# Designing a minibinder for ribonuclease P protein subunit p14

The surface this binder covers on ribonuclease P protein subunit p14, from Endopterygota, spans a helix, a neighboring strand and the loops around them. It offers a mix of nonpolar side chains, charged groups and exposed backbone.

Target sequence: MRYLDVSLELPNDSNREISAVFLKKHVMQAVKKLFGAVGAKSQVDILKYNVSDRRFVLRCQSDSYVRLRAALTLASDYEGEPCVYTVHKASANLLSLAADSRTFVH

Starting binder, 76 residues: SDEDGFAADNSPEEIARLKGKVAKAREEILARAKRKGLSPKEVAMFEKRLENLEDLVPFYGEEEFAVLAALLVRLA

Co-folded model of the target and the binder:
Amino acid sequence: MRYLDVSLELPNDSNREISAVFLKKHVMQAVKKLFGAVGAKSQVDILKYNVSDRRFVLRCQSDSYVRLRAALTLASDYEGEPCVYTVHKASANLLSLAADSRTFVH
Amino acid sequence: SDEDGFAADNSPEEIARLKGKVAKAREEILARAKRKGLSPKEVAMFEKRLENLEDLVPFYGEEEFAVLAALLVRLA
């Protein structure tokens, strides 16, 4: 398993609240757009979602990591608005991801 | 960096070639941004995408990476 510390920025709509369901849908659509039906087989989960910061942890299988990163790189639009995903860190271990961020909220 | 516990798949020579592709993509994106008059905000978004692309350098096959970089340039 791989864990990614990710944020989504909407520079023209910075206060928009996006549910975890819609966020996952957008990520999966980005993967499907690049890789088609093969991308649709990928399992991606959203963990530790901070709605106000649009900051979250993505969990994926190790063999899906590179495709997921490619999709996040090319994603440019969320419901007609410009968007950018930023991957802050990635790790094979969730606890290592939290320790590297030096967060005391566990 | 942002890839704890991941072994790189690419040799130092492959990494150097892929970083060269990132640099070429950056140059083309900035040239397109200038021609199209993109705002500083729009340019900053492409800079973040270029950072994301660079993070893949240790792990991505060279041919597939070239396609990905070309697709990113087309977005500009």
């Amino acid at each position: 398993m791989r864990y990614l510390d990710v944020s989504l920025e909407l520079p023209n709509d910075s206060n928009r609240e996006i549910s975890a369901v819609f966020l996952k849908k957008h990520v999966m659509q980005a993967v499907k757009k690049l890789f088609g039906a093969v991308g649709a087989k990928s399992q991606v989960d959203i963990l530790k979602y901070n709605v106000s910061d649009r900051r979250f942890v993505l969990r994926c299988q190790s063999d899906s990591y590179v495709r997921l990163r490619a999709a996040l790189t090319l994603a440019s639009d969320y419901e007609g608005e410009p968007c950018v995903y930023t991957v802050h860190k990635a790790s094979a271990n969730l606890l290592s991801l939290a320790a590297d961020s030096r967060t005391f909220v566990h | 960096s942002d890839e704890d516990g991941f072994a790189a798949d690419n040799s130092p020579e492959e990494i150097a070639r892929l970083k060269g592709k990132v640099a070429k993509a950056r140059e083309e994106i900035l040239a397109r941004a200038k021609r199209k008059g993109l705002s500083p905000k729009e340019v900053a978004m492409f800079e973040k995408r270029l950072e994301n692309l660079e993070d893949l350098v240790p792990f991505y096959g060279e041919e597939e990476f070239a396609v990905l970089a070309a697709l990113l340039v087309r977005l500009a």

At the start, the binder's second helix lies against target residues including Thr73 and Val84, its third helix gathers leucines around target Leu74, and its loop residue Phe6 rests by target Tyr65. All structures and binding outcomes here are computational estimates, and none has been measured. Each candidate carries mutations in the binder and is compared with the parent, the best design so far.

1. What does K48Y+N52S do? Predicted affinity decreases. In the parent's second helix, Lys48 forms a salt bridge with target Glu9 and touches Val84, while binder Asn52 meets target Thr73 and hydrogen-bonds to the Tyr85 backbone. Tyrosine removes the charge and serine shortens the reach, but the candidate cannot be placed reliably, so these are only possible causes.

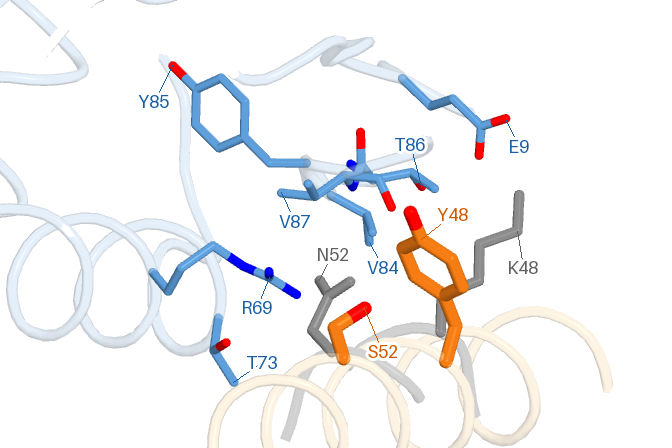
K48Y+N52S laid onto the parent's pose, with old side chains gray, new ones orange and target residues, including Glu9, Thr73 and Tyr85, blue. In every panel, a dashed line is a polar contact in that particular model; the description keeps to bonds found in a majority of the models.

2. How does A44Y fare? It brings a large increase in predicted affinity. Ala44, in the binder's second helix, has no lasting contact, whereas tyrosine lies against target Glu9 and hydrogen-bonds to it. Reaching this acidic residue with a ring and a hydroxyl appears to outweigh the losses, which include binder Lys48's salt bridge to it. This candidate becomes the parent.

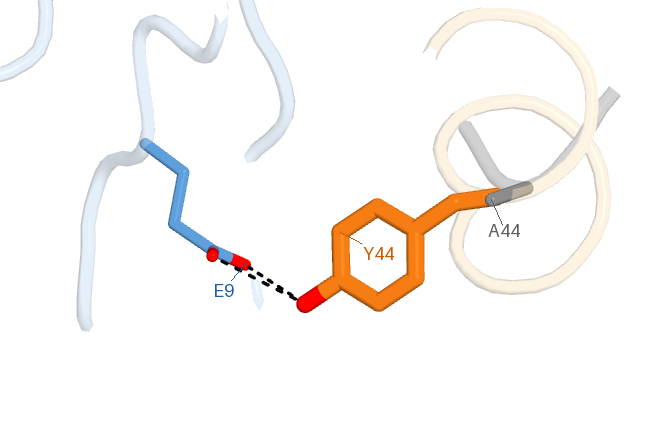
A44Y beside target Glu9.

3. What happens with N52Q+E63A? Predicted affinity falls sharply. The longer Gln52 trades the bond to the target's Tyr85 backbone for bonds to Arg69 and the Val87 backbone, and it touches Thr86 as well as Thr73. Position 63, in the binder's third helix, has no stable target contact before or after. These contacts do not explain the decrease.

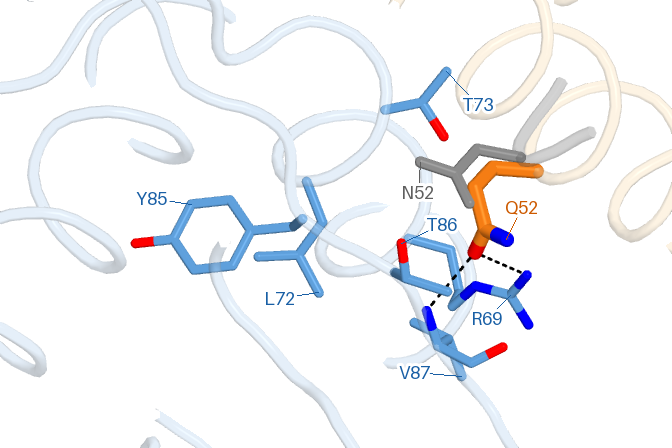
N52Q among target Arg69, Thr73, Tyr85, Thr86 and Val87.

4. What about L71I+L75R, in the third helix? The result is a large decrease in predicted affinity. Ile71 keeps leucine's contact with target Leu74. Binder Leu75, which in this parent rests on target Ser76, gives way to an arginine that bonds to the target's Leu74 backbone. Lost packing may matter, as may isoleucine's weaker preference for helices.

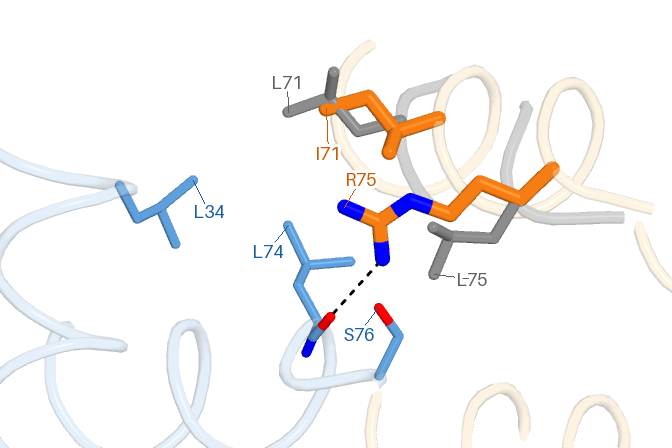
L71I+L75R near target Leu34, Leu74 and Ser76.

5. Where does N52Q+L75Q lead? Predicted affinity goes down. Gln52 again reaches target Thr86 and the Val87 backbone, while Gln75 leaves target Ser76 to bond with the Leu74 backbone. Elsewhere, binder Phe6 loses target Ala90 and Ala92, and binder Asp55 loses its salt bridge to target Arg69. Either mutation could be responsible.

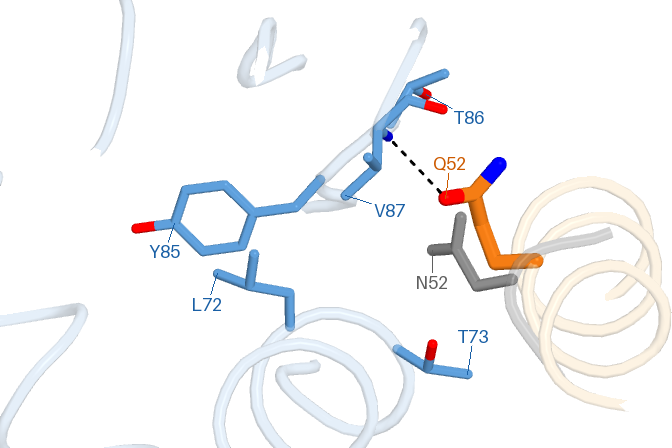
N52Q with target Thr73, Tyr85, Thr86 and Val87.

6. What does L75Q do alone? It decreases predicted affinity. Packing against target Ser76 is again exchanged for a hydrogen bond to the Leu74 backbone. An amide must shed water to make such a bond, so it may return less than leucine's nonpolar contact does.

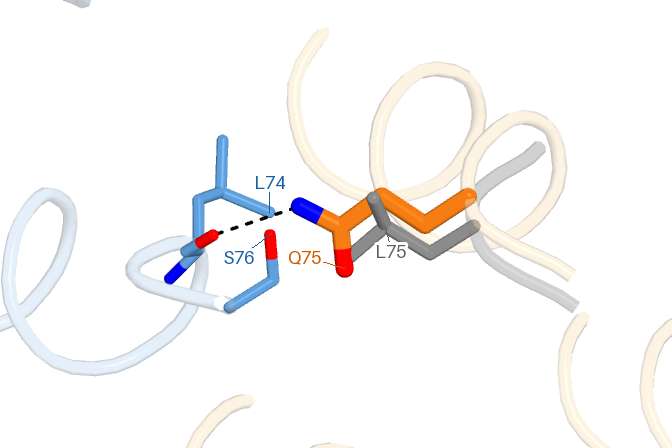
L75Q beside target Leu74 and Ser76.

7. How does A7M+N52Q compare with the parent? Predicted affinity drops steeply. Ala7 sits in a binder loop with no persistent target contact, and binder Asn52 holds target Thr73 and the Tyr85 backbone. No dependable bound structure emerges, leaving the new contacts and the cause unknown.

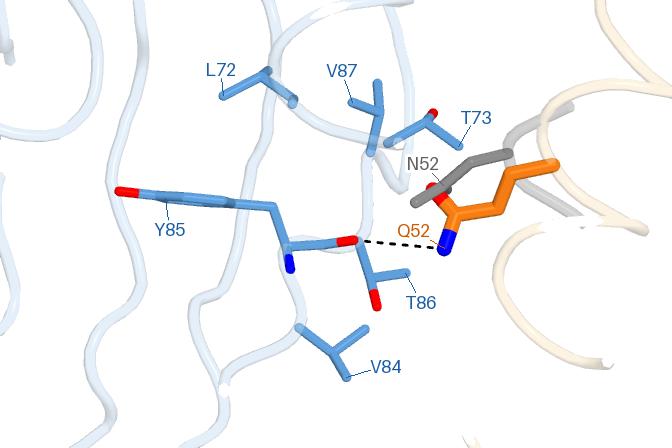
N52Q near target Thr73 and the strand from Val84 to Val87.

8. What follows from D55P+L68K? Predicted affinity is much lower. The parent's Asp55 pairs with target Arg69, and its Leu68 covers target Ala70 and Leu74. Proline removes that charge and may distort the binder's second helix, while lysine brings a charge to a nonpolar patch. Both explanations are inferences, since the candidate's placement is uncertain.

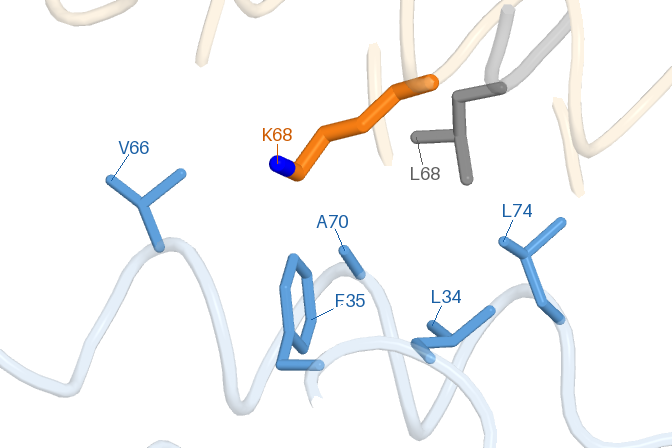
L68K with target Leu34, Phe35, Val66, Ala70 and Leu74.

9. What is the effect of R35A? Predicted affinity decreases greatly. Neither side chain makes steady contact with the target from this spot in the binder's first helix. Binder Arg49 gains target Thr73 and binder Tyr60 loses target Ala70, which hardly explains so large a change. Arg35 might instead support the binder's own fold.

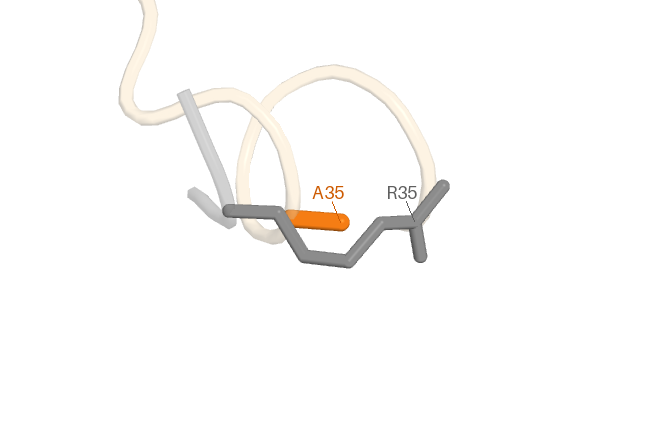
R35A, with no target residue close enough to draw.

10. And K41T, in the second helix? Predicted affinity is essentially unchanged. Lys41 touches target Pro11 and hydrogen-bonds to its backbone, whereas threonine keeps only the packing. That suggests the bond contributes little. The parent keeps its lysine.

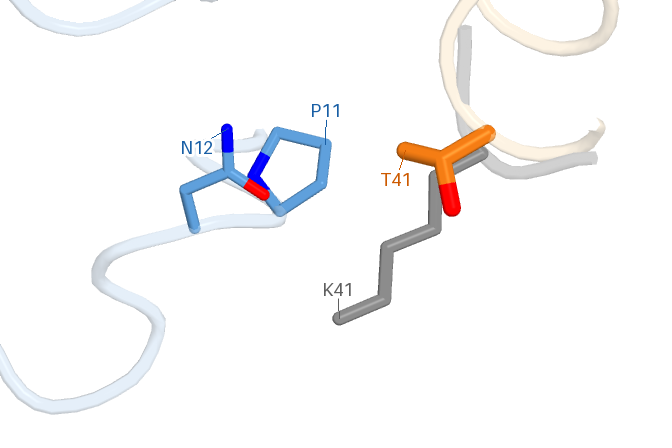
K41T next to target Pro11 and Asn12.

11. How does E3W+L68I turn out? There is a steep decrease in predicted affinity. The parent's loop residue Glu3 only grazes target Ala90, while its Leu68 sits against target Ala70 and Leu74. Tryptophan adds bulk and isoleucine branches closer to the backbone, but without a trustworthy model of the complex, neither can be singled out.

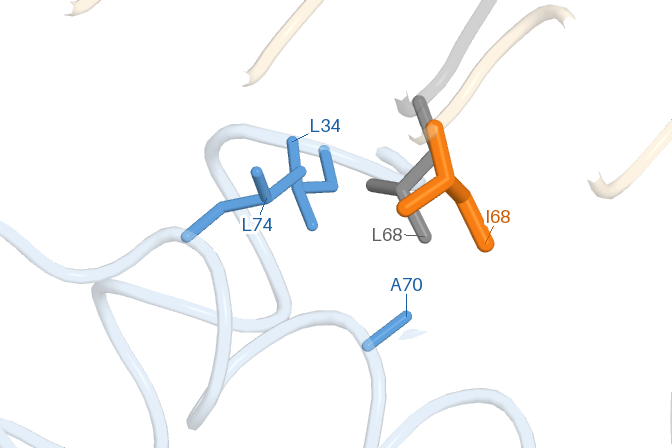
L68I near target Leu34, Ala70 and Leu74.

12. What comes of the loop mutations F6L+Y60R? Predicted affinity falls a long way. Leu6 retains target Arg2, Ala90 and Ser91 but loses Tyr65 and Ala92. Binder Arg60 retains target Val66 but loses Ala70. Leucine may fill the site less well than phenylalanine's broad ring, although the arginine could also be responsible.

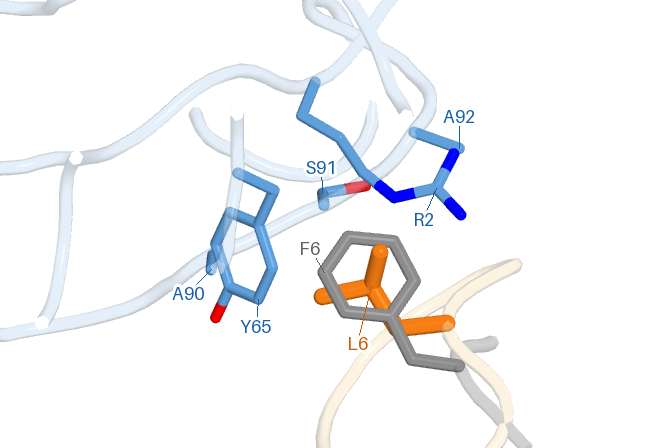
F6L among target Arg2, Tyr65, Ala90, Ser91 and Ala92.

13. What does M45Y+R49N do in the second helix? It sharply decreases predicted affinity. The parent's Met45 fits against target Pro11, Pro82 and Val84, and its Arg49 reaches target Ser76 and the Cys83 backbone. A rigid ring and a short amide may be poor substitutes for these long, flexible side chains, though the candidate has no reliable pose to confirm it.

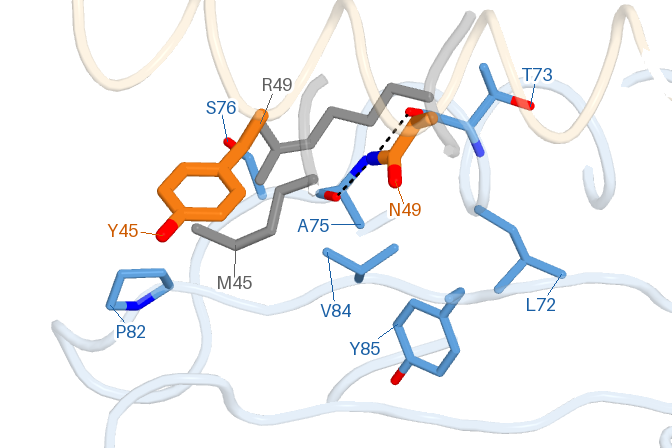
M45Y+R49N near target Thr73, Ser76, Pro82 and Val84.

14. What about F6Y+D55W? Predicted affinity decreases by a wide margin. Tyrosine adds a hydroxyl where binder Phe6 nestles among target Arg2, Tyr65 and Ala90 to Ala92, and tryptophan removes the charge that pairs with target Arg69. Either could be costly, but how this candidate would sit on the target is unresolved.

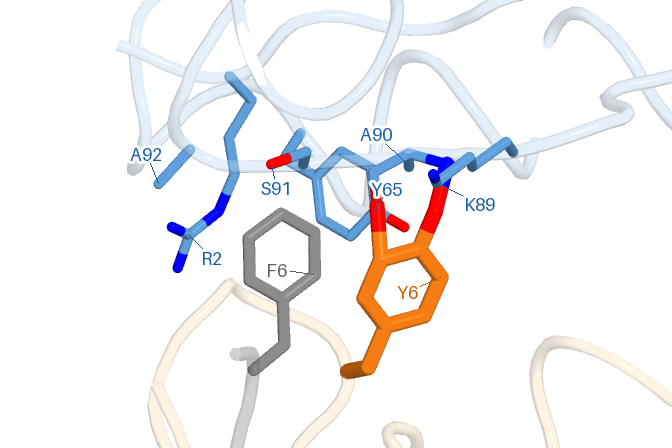
F6Y with target Arg2, Tyr65 and Lys89 to Ala92.

15. How does N52Q+Y60L fare? Predicted affinity increases. Gln52 exchanges the target's Tyr85 backbone for bonds to Arg69 and the Val87 backbone, and lies against Thr73 and Thr86. Binder Leu60 merely brushes target Val66, where tyrosine covers Val66 and Ala70. Binder Arg49 also gains packing and a backbone bond at target Thr73. Since the earlier candidates with N52Q all lose ground and Y60L is untested alone, the credit goes to the pair. Both join A44Y in the new parent.

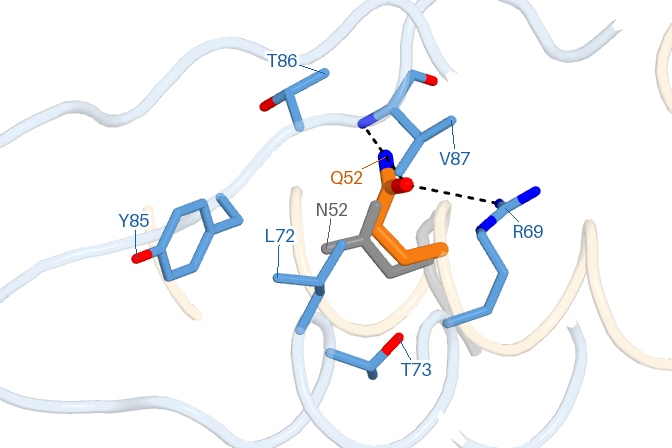
N52Q beside target Arg69, Thr73, Thr86 and Val87.

16. What does L75Q do in this parent? Predicted affinity decreases. Glutamine again gives up target Ser76 for the Leu74 backbone. Binder Asp4 also loses packing against target Ala90, and binder Arg49 loses target Val84 and its bond to the Thr73 backbone. The same outcome in two parents suggests that leucine's packing suits this position better.

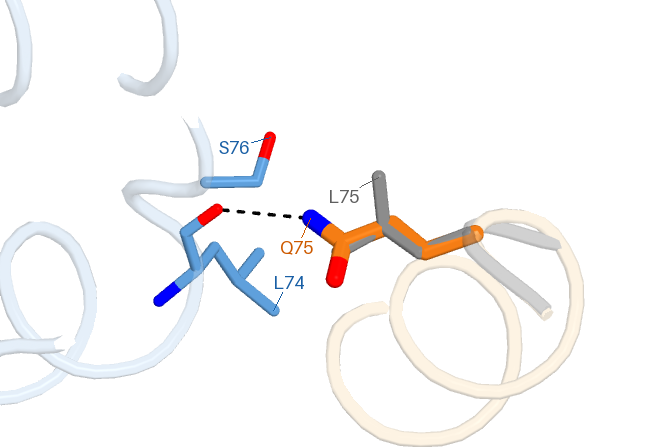
L75Q with target Leu74 and Ser76.

The best design is candidate 15, which carries A44Y+N52Q+Y60L. Its predicted affinity is far higher than the starting binder's, and its interface is modelled with confidence.

Final sequence: SDEDGFAADNSPEEIARLKGKVAKAREEILARAKRKGLSPKEVYMFEKRLEQLEDLVPFLGEEEFAVLAALLVRLA

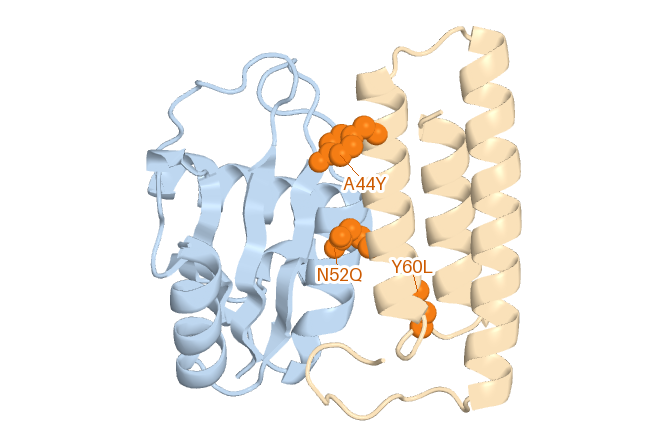
The whole final complex, with the target pale blue, the binder pale orange and the side chains changed by A44Y+N52Q+Y60L as orange spheres.

Against this target, the predictions favor a second helix with long side chains: Tyr44 to meet target Glu9, a flexible, nonpolar Met45 against target Pro11, Pro82 and Val84, and Arg49 to bond with exposed target backbone. Tyr44 has the clearest support, since its gain comes from a single mutation. Binder Gln52, reaching target Arg69 and Val87, is favored only alongside Leu60 among the pairings tried, while binder position 41 accepts lysine or threonine.

Around that helix, the predictions favor keeping binder Phe6 against target Tyr65 and Ala90 to Ala92, and binder leucines 68, 71, 72 and 75 over target Ala70, Leu74 and Ser76, though Leu72 is never varied. They argue against a polar residue at binder position 75, even one that adds a hydrogen bond, and against trimming binder Arg35 to alanine despite its distance from the target. Replacing binder Phe6, Met45, Lys48, Arg49, Asp55, Leu68 or Leu71 also looks risky, but that evidence comes only from paired mutations.